Mutational analysis of a minibinder against the TnsA endonuclease N-terminal domain

The target was the TnsA endonuclease N-terminal domain from Hyphomicrobiales: MNPKKNREITYESTLERDLAYILLAHPDVDDVRDQDAIGYVDDKQRKHTFDLVAHLKSGQKTAFAVKPSKRVASSGITETIDLIRAQAPKGFADDFAVRTGEHITRVRADNARLIHRARRTRCEDDIAAIAKVVATMRGAASINSLLAASINNGHGFYAVVCLIDDCVLEHVGPGRITYSSLVKPH

The starting design was a minibinder of 64 residues: MKFRIEEKDNILYVYFYNKKTGKIEDLLFIMTKEEFRENAKEIIEIAKKFFGDEEVKEFIELLK

Predicted starting complex, target first:
């Protein structure tokens, strides 16, 4: 057992884990993988290892470096990425990004974890009942009122989240998905 | 008139009048009056896709 695995709960490892959840919950993302180191040259031969690579359903790849906001400048990551973008062989990645706590928020991570939980508890009967009402809707509903109008039970919350994940519904606004949140047909 | 509002168990059901068909159809909003108030900004933005500015104002004032 490696004690350093327990230390991967540090802020940077938390950001990386949260980003993985967020990417895997995104409708355009097929998979998230670790990336091998890539060589580049400045005054000498160097290596860099990106934290995550998103494999998009389009077939494109985006390599991500995760940094606390205050370490972006001091780490030199932007300059490193510029060199790698210029020198990387075709097929390594189609795009490169830096993500910080400004991108990887607790709200976004919580919503991603909720989506992953909803996938594990998927109930097709509840989804179908709610979808019948959604098919007649053109504006928006609160999740609580939508459930009352469709299946009249409080256990259907995950089915609404599944409909968001399926891109049948869209969550309105930047906040956490709760019973009081608005949804609209996608 | 571009909308109709029905209430059941404190939930408002707002229906849209569809000019293309000439009928009251299409459920536009399902939420409580309190939820309309709490989400007024988002509801205004959505309603503008269906109504002109004057109709949006009229709609919001009926729900105050």
């Amino acid at each position: 057992m490696n004690p350093k695995k327990n230390r991967e709960i540090t802020y940077e490892s938390t950001l990386e884990r949260d980003l993985a959840y967020i990417l895997l919950a995104h409708p355009d993302v097929d998979d998230v993988r670790d990336q091998d180191a890539i060589g580049y040259v400045d005054d000498k031969q160097r290596k860099h290892t990106f934290d995550l690579v998103a494999h998009l359903k389009s077939g494109q790849k985006t390599a991500f470096a995760v940094k606390p906001s205050k370490r972006v400048a001091s780490s030199g990551i932007t300059e490193t990425i510029d060199l790698i973008r210029a020198q990387a062989p075709k097929g390594f990645a189609d795009d490169f990004a830096v993500r910080t706590g400004e991108h990887i928020t607790r709200v976004r991570a919580d919503n991603a974890r909720l989506i992953h939980r909803a996938r594990r508890t998927r109930c097709e009967d509840d989804i179908a009942a709610i979808a019948k009402v959604v098919a007649t809707m053109r504006g928006a509903a609160s999740i609580n009122s939508l459930l009352a109008a469709s299946i009249n039970n409080g256990h259907g919350f995950y089915a609404v989240v599944c409909l968001i994940d399926d891109c049948v519904l869209e969550h309105v606004g930047p906040g956490r998905i709760t019973y009081s949140s608005l949804v609209k047909p996608h | 008139m571009k909308f109709r509002i029905e209430e059941k168990d404190n939930i408002l059901y707002v229906y849209f009048y569809n000019k293309k068909t000439g009928k009251i159809e299409d459920l536009l909003f399902i939420m409580t009056k309190e939820e309309f108030r709490e989400n007024a900004k988002e509801i205004i933005e959505i309603a503008k896709k269906f109504f002109g500015d004057e109709e949006v104002k009229e709609f919001i004032e009926l729900l105050k």

All structures and outcomes described here were predicted computationally, and none was measured in an experiment.

The site centred on a target loop, M137 to G139, and the strand that followed it, A140 to S142. The binder's third strand ran alongside, with L27, L28 and I30 making backbone hydrogen bonds to the stretch from T136 to S142. Binder I11 and Y13 rested on S145 and A149 of a target helix. From the binder's first helix, E35 hydrogen-bonded to target S142 and S145, while N39 and I43 lay against target L182.

Round 1 applied I11V+L27P+E42D+K49V to the starting design, and predicted binding was greatly reduced. The variant could not be placed reliably on the target. Binder L27 had touched target M137 and made backbone hydrogen bonds with T136 and R138. Proline lacks an amide hydrogen and may have disrupted this pairing, although its effect was not separated from the other mutations.

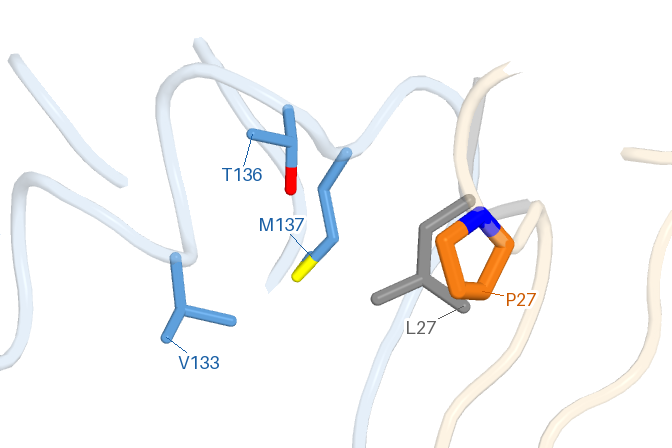
L27P overlaid on the earlier pose, with the old side chain in gray, the new in orange, and target V133, T136 and M137 in blue. These views use one predicted model apiece and draw its polar contacts as dashes; only those that persist from model to model count as bonds in the text.

In round 2, L27Y+I30V made the modelled interaction weaker. Both positions kept their backbone hydrogen bonds but lost their packing against target M137. The shorter valine still reached S145 but no longer A141 or A149. Binder Y13 also left target A149, and E35 lost its bond to S145. Strand pairing alone apparently could not compensate for looser side-chain packing.

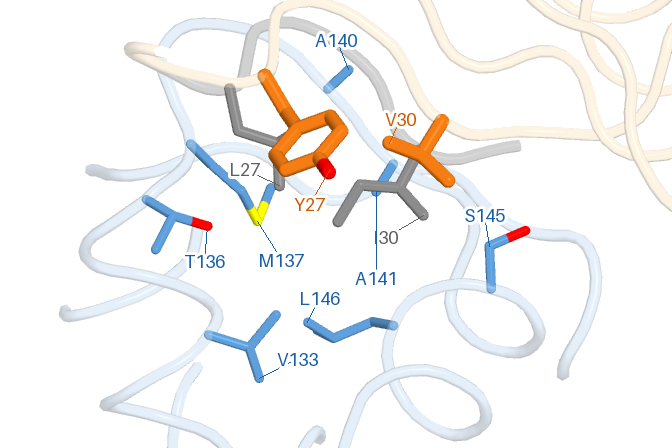
I30V and L27Y near target M137, A141 and S145.

Round 3 tested I11S+I30Y, which underperformed severely in silico and gave no dependable pose. Binder I30 had fitted among target M137, A141, S145 and A149, a space that may be too tight for tyrosine. Serine at position 11 also removed much of the nonpolar surface that had met S145, so either mutation could have contributed.

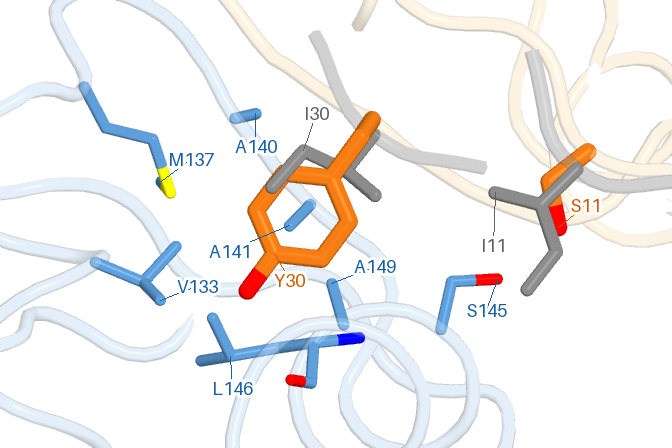
I30Y and I11S superimposed on the earlier pose, beside target M137, A141, S145 and A149.

With L28A+E35T in round 4, computed binding went down sharply, and the binder's placement became uncertain. Alanine offered little to replace the packing of L28 against target R138. Threonine was probably too short to reproduce the hydrogen bonds from E35 to target S142 and S145.

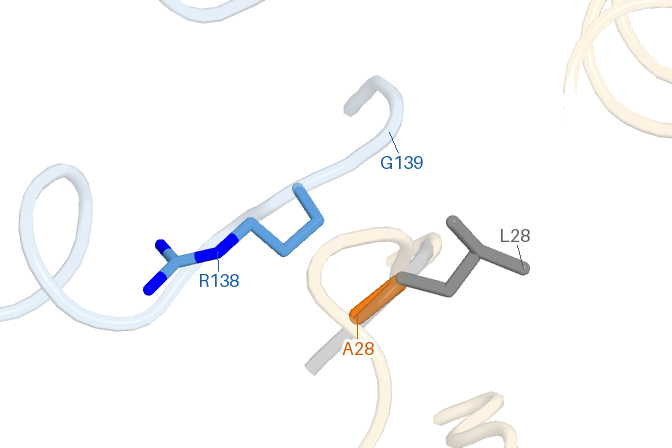
L28A laid onto the earlier pose, next to target R138 and G139.

The round 5 pair, L28Q+M31V, was expected to reduce affinity. Glutamine preserved the contacts of L28 and added a hydrogen bond to the backbone of target G139. Valine, however, touched only A141, whereas the longer methionine had also reached A140 and L182. The lost packing may have outweighed the new polar contact.

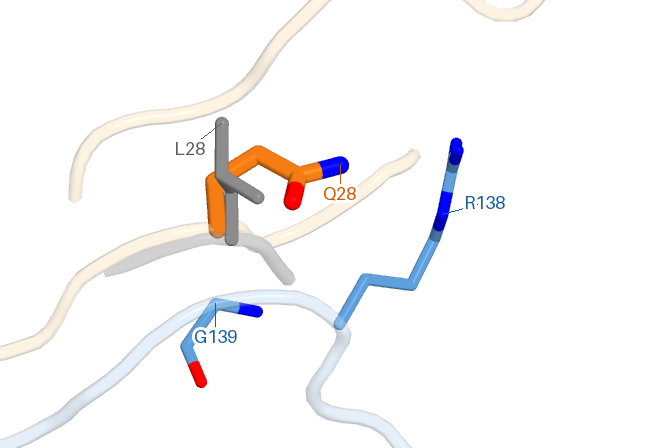
L28Q with target R138 and G139.

Round 6 introduced L27I+N39H, and predicted binding was improved. Isoleucine retained the backbone bonds to target T136 and R138 and the contact with M137. Histidine stayed against L182 and added a hydrogen bond to the backbone of target S180. Elsewhere, binder F16 came to rest on R138, while I46 left G139. The histidine ring, able both to pack and to hydrogen-bond, was a plausible source of the gain, although neither mutation was tested alone. Both were carried forward in the running best.

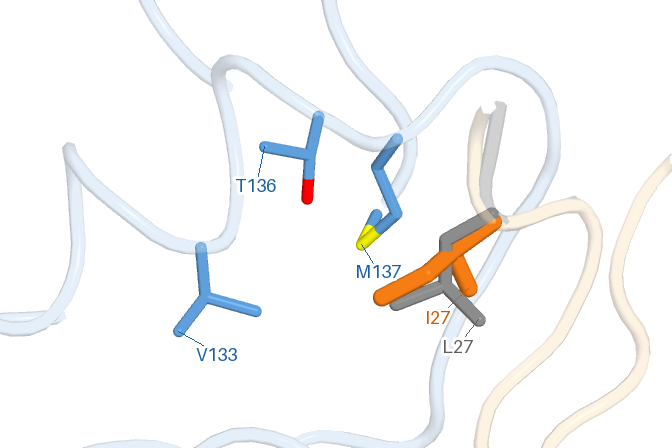
L27I beside target V133, T136 and M137.

In round 7, Y13H+D26E left the modelled interaction much weaker than that of the new running best. Glutamate kept the salt bridge to target R138 but lost the aspartate's contact with T136. The smaller, more polar histidine made no stable contact where tyrosine had covered target A149. Uncovering this nonpolar patch may have been costly, but the two effects could not be separated.

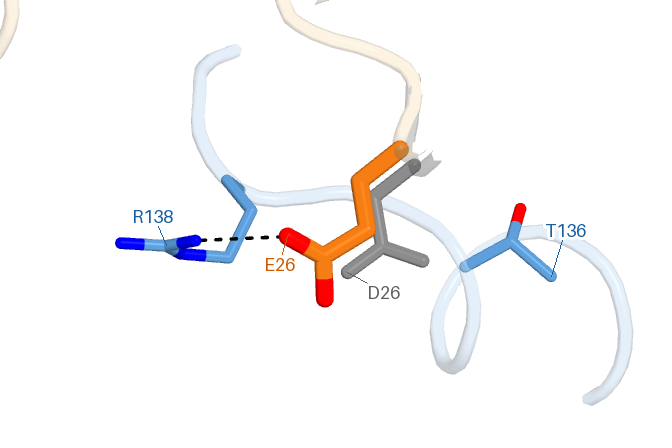
D26E with target T136 and R138.

F51L+K64Q, in round 8, lowered computed binding. Both positions lay in binder loops, without lasting contact with the target before or after mutation. Binder I46 regained its contact with target G139, and nothing in the contacts explained the decline.

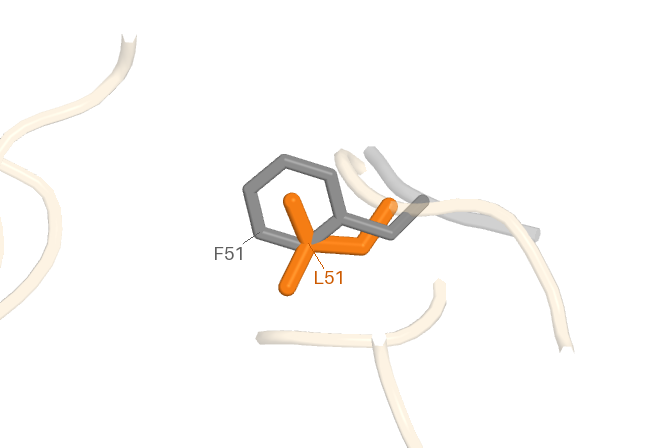
F51L, with no target residue near enough to be drawn.

Round 9 combined Y13R+F16L+E35A+F50I and was expected to reduce affinity greatly. No credible arrangement of the complex emerged. The mutations removed the aromatic rings of binder Y13, which had rested on target A149, and of F16 and F50, which had lain against R138. They also deleted the carboxylate that bonded to S142 and S145, leaving too many changes to single one out.

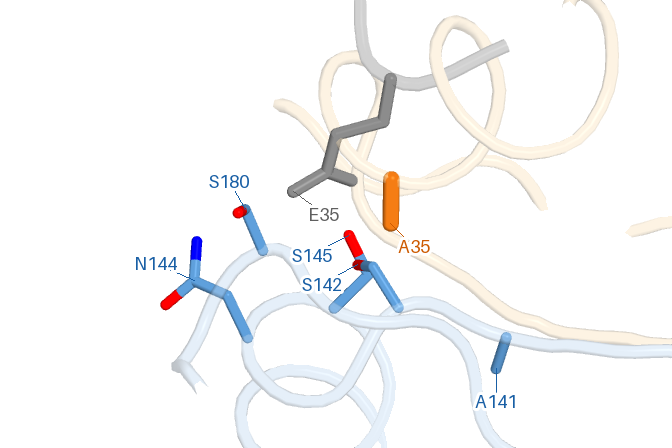
E35A overlaid on the earlier pose, near target S142, N144 and S145.

The variant of round 10, I11L+Y13F+F16Y+L28F, underperformed by a wide margin in silico. Binder L11 reached target A148 and A149 as well as S145, F13 stayed on A149, and F28 added packing against R138 with its backbone bonds intact. Of the four, only Y16 lost its contact, which had been with R138. These changes did not account for so large a decline, and they showed that added contacts need not strengthen predicted binding.

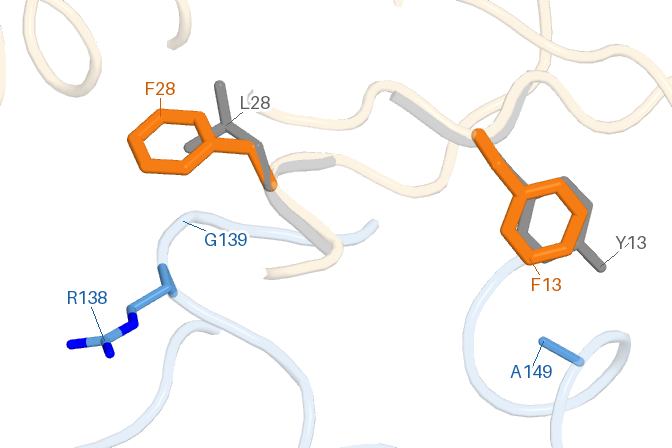
L28F and Y13F with target R138, G139 and A149.

Predicted binding was reduced by I27T+L28I+E35V+F50Y in round 11. Threonine and isoleucine, both well suited to strands, maintained the backbone pairing, and Y50 added a hydrogen bond to the backbone of target R138. Valine at position 35 still touched S142 but could not bond to it or to S145. That loss was a likely cost, perhaps softened by new packing of binder I28, I43 and I46 against target R138, L182 and G139, respectively.

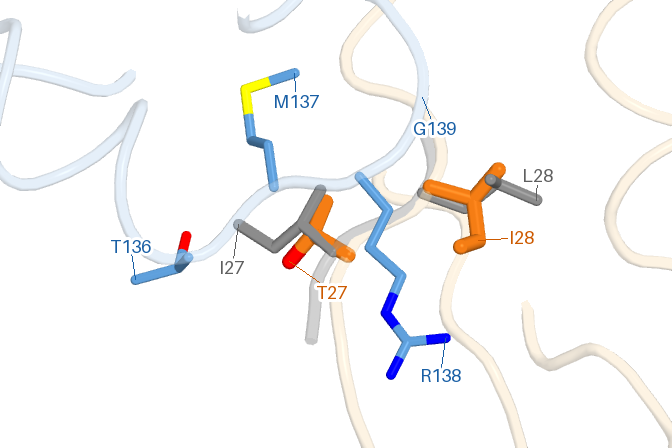
I27T and L28I alongside target T136, M137, R138 and G139.

Round 12 tested D9G+E35A, and computed binding fell steeply. Position 9, in a binder loop, made no persistent target contact with either residue. Alanine at position 35 lost the hydrogen bonds to target S142 and S145 and only grazed S142. This pointed to E35 as a polar anchor, although a more flexible loop at G9 could also have contributed.

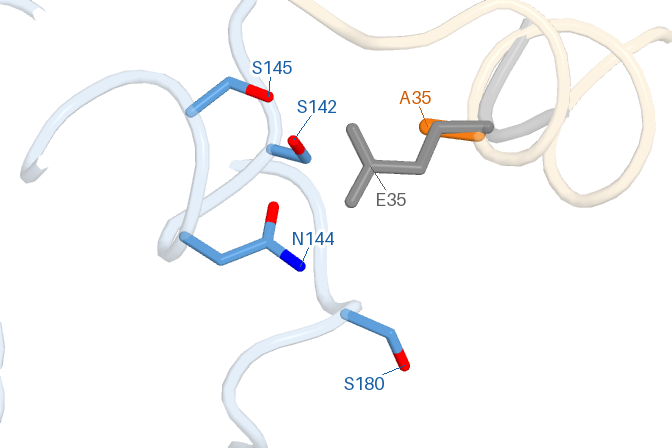
E35A with target S142, N144, S145 and S180.

In round 13, L28E+F29I+M31I+E35D weakened the modelled interaction drastically, leaving no trustworthy pose. Aspartate kept the charge of E35 but was one methylene shorter, and may have fallen short of the target serines. The other mutations altered the pairing strand itself, where binder F29 had covered target A140 and M31 had reached A141 and L182.

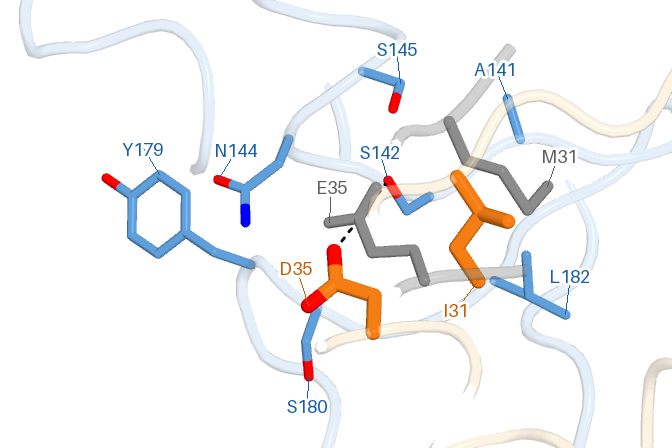
E35D and M31I near target A141, S142, S145 and L182.

Round 14 brought Y13M+F16Q+D26Y+H39I, with a large reduction in predicted binding. The binder's position on the target was unresolved. Among the former contacts, tyrosine could not replace the salt bridge from D26 to target R138, nor isoleucine the hydrogen bond from H39 to S180. The rings at positions 13 and 16 were also gone, so the cause remained ambiguous.

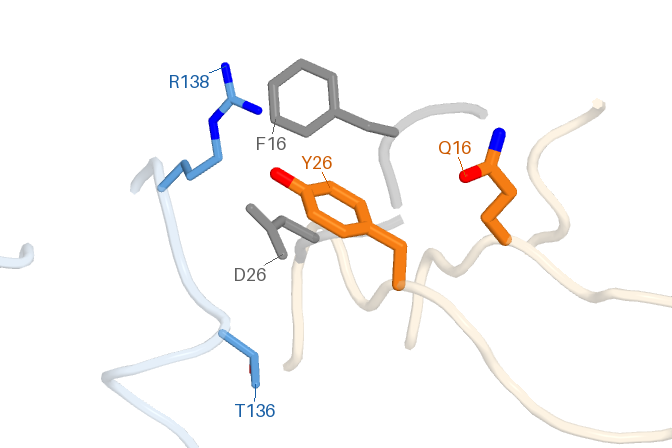
D26Y and F16Q superimposed on the earlier pose, beside target T136 and R138.

After E38L+F51L in round 15, computed binding was essentially unchanged, and the running best was retained. Binder position 38, in the first helix, only brushed target S180 as either glutamate or leucine, and L51 made no stable contact. Both appeared peripheral, and the return of binder I46 to target G139 brought no evident benefit.

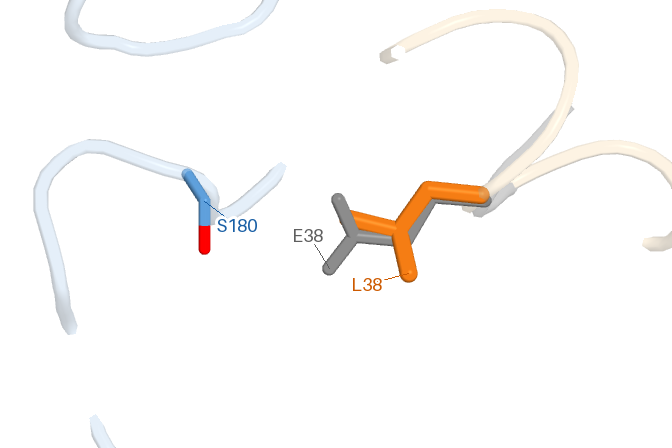
E38L next to target S180.

Round 16 introduced E7Q+D26G+I43V+F51L, which outperformed the running best in silico. Glycine gave up the salt bridge and packing with target R138 and scarcely touched T136, but neighbouring binder E25 gained a backbone hydrogen bond to R138. Binder I46 again met G139, while I27 lost its packing against M137. Q7, in the first strand, and L51 had no lasting target contact, and V43 remained at the edge of L182. Glycine's flexibility may have let the strand settle against the target loop, although no variant isolated this effect. All four mutations were carried forward.

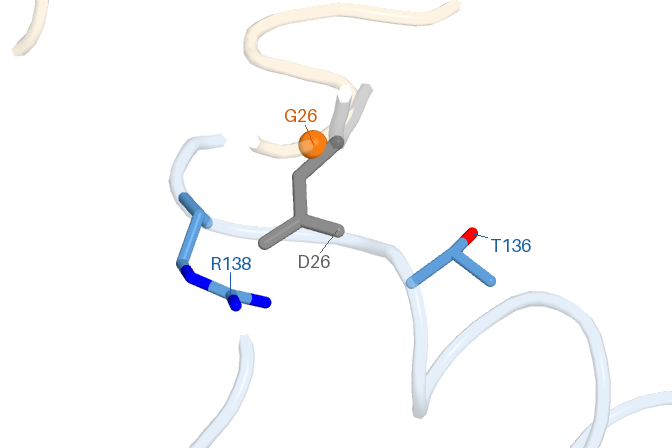
D26G with target T136 and R138.

In round 17, I27H+L28S+F29L+K49Q made the modelled interaction far weaker, and no reliable pose was obtained. Glutamine removed a positive charge that had sat near target K184, but any relief was evidently insufficient. Replacing three consecutive hydrophobic residues, two of them with polar ones, may have unsettled the binder strand that paired with target T136 to A140.

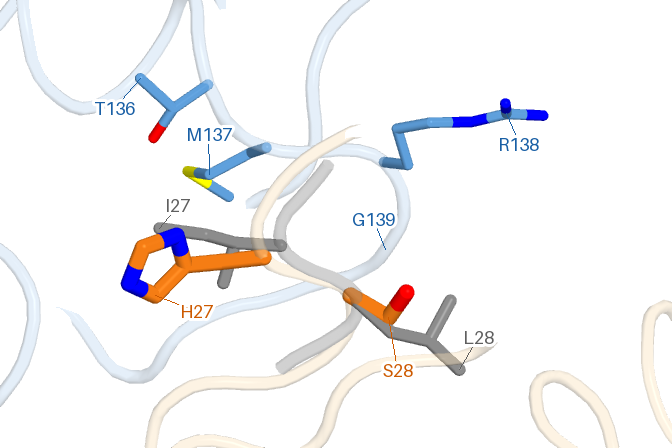
I27H and L28S alongside target T136, M137, R138 and G139.

The best design overall came from round 16. It carried E7Q+D26G+L27I+N39H+I43V+F51L, had a confidently modelled interface, and outperformed the starting design in silico.

Its sequence was: MKFRIEQKDNILYVYFYNKKTGKIEGILFIMTKEEFREHAKEVIEIAKKFLGDEEVKEFIELLK

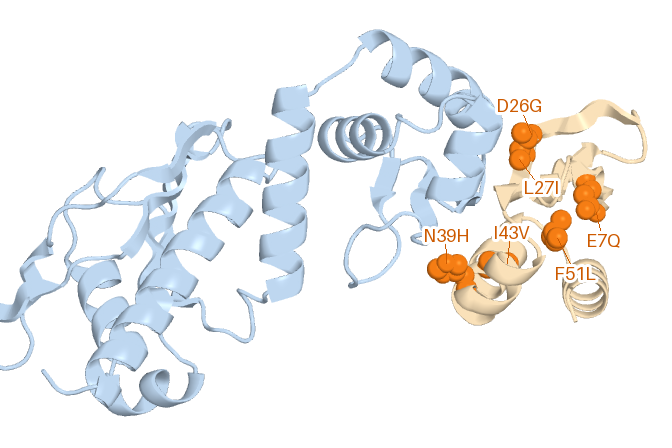
The final complex, with the target in pale blue, the binder in pale orange, and side chains that differ from the start as orange spheres.

Taken together, the predictions favored a binder strand paired through its backbone with target T136 to S142 and supported by hydrophobic side chains. These were isoleucine at position 27, leucine at 28, phenylalanine at 29, isoleucine at 30 to fit among M137, A141 and S145, and methionine at 31 to reach L182. On the binder helix, they favored glutamate at 35, long enough to bond to S142 and S145, and histidine at 39 beside S180 and L182. The best design also kept aromatic residues at 13, against target A149, and at 16 and 50, against R138. The salt bridge from position 26 was dispensable in a variant that had glycine there and a backbone bond from E25.

The predictions disfavored variants with proline or polar replacements at positions 27 and 28, a smaller or much larger residue at 30, or any tested substitute for Y13 or E35. Because the mutations always came in groups, these preferences remained inferences about individual positions.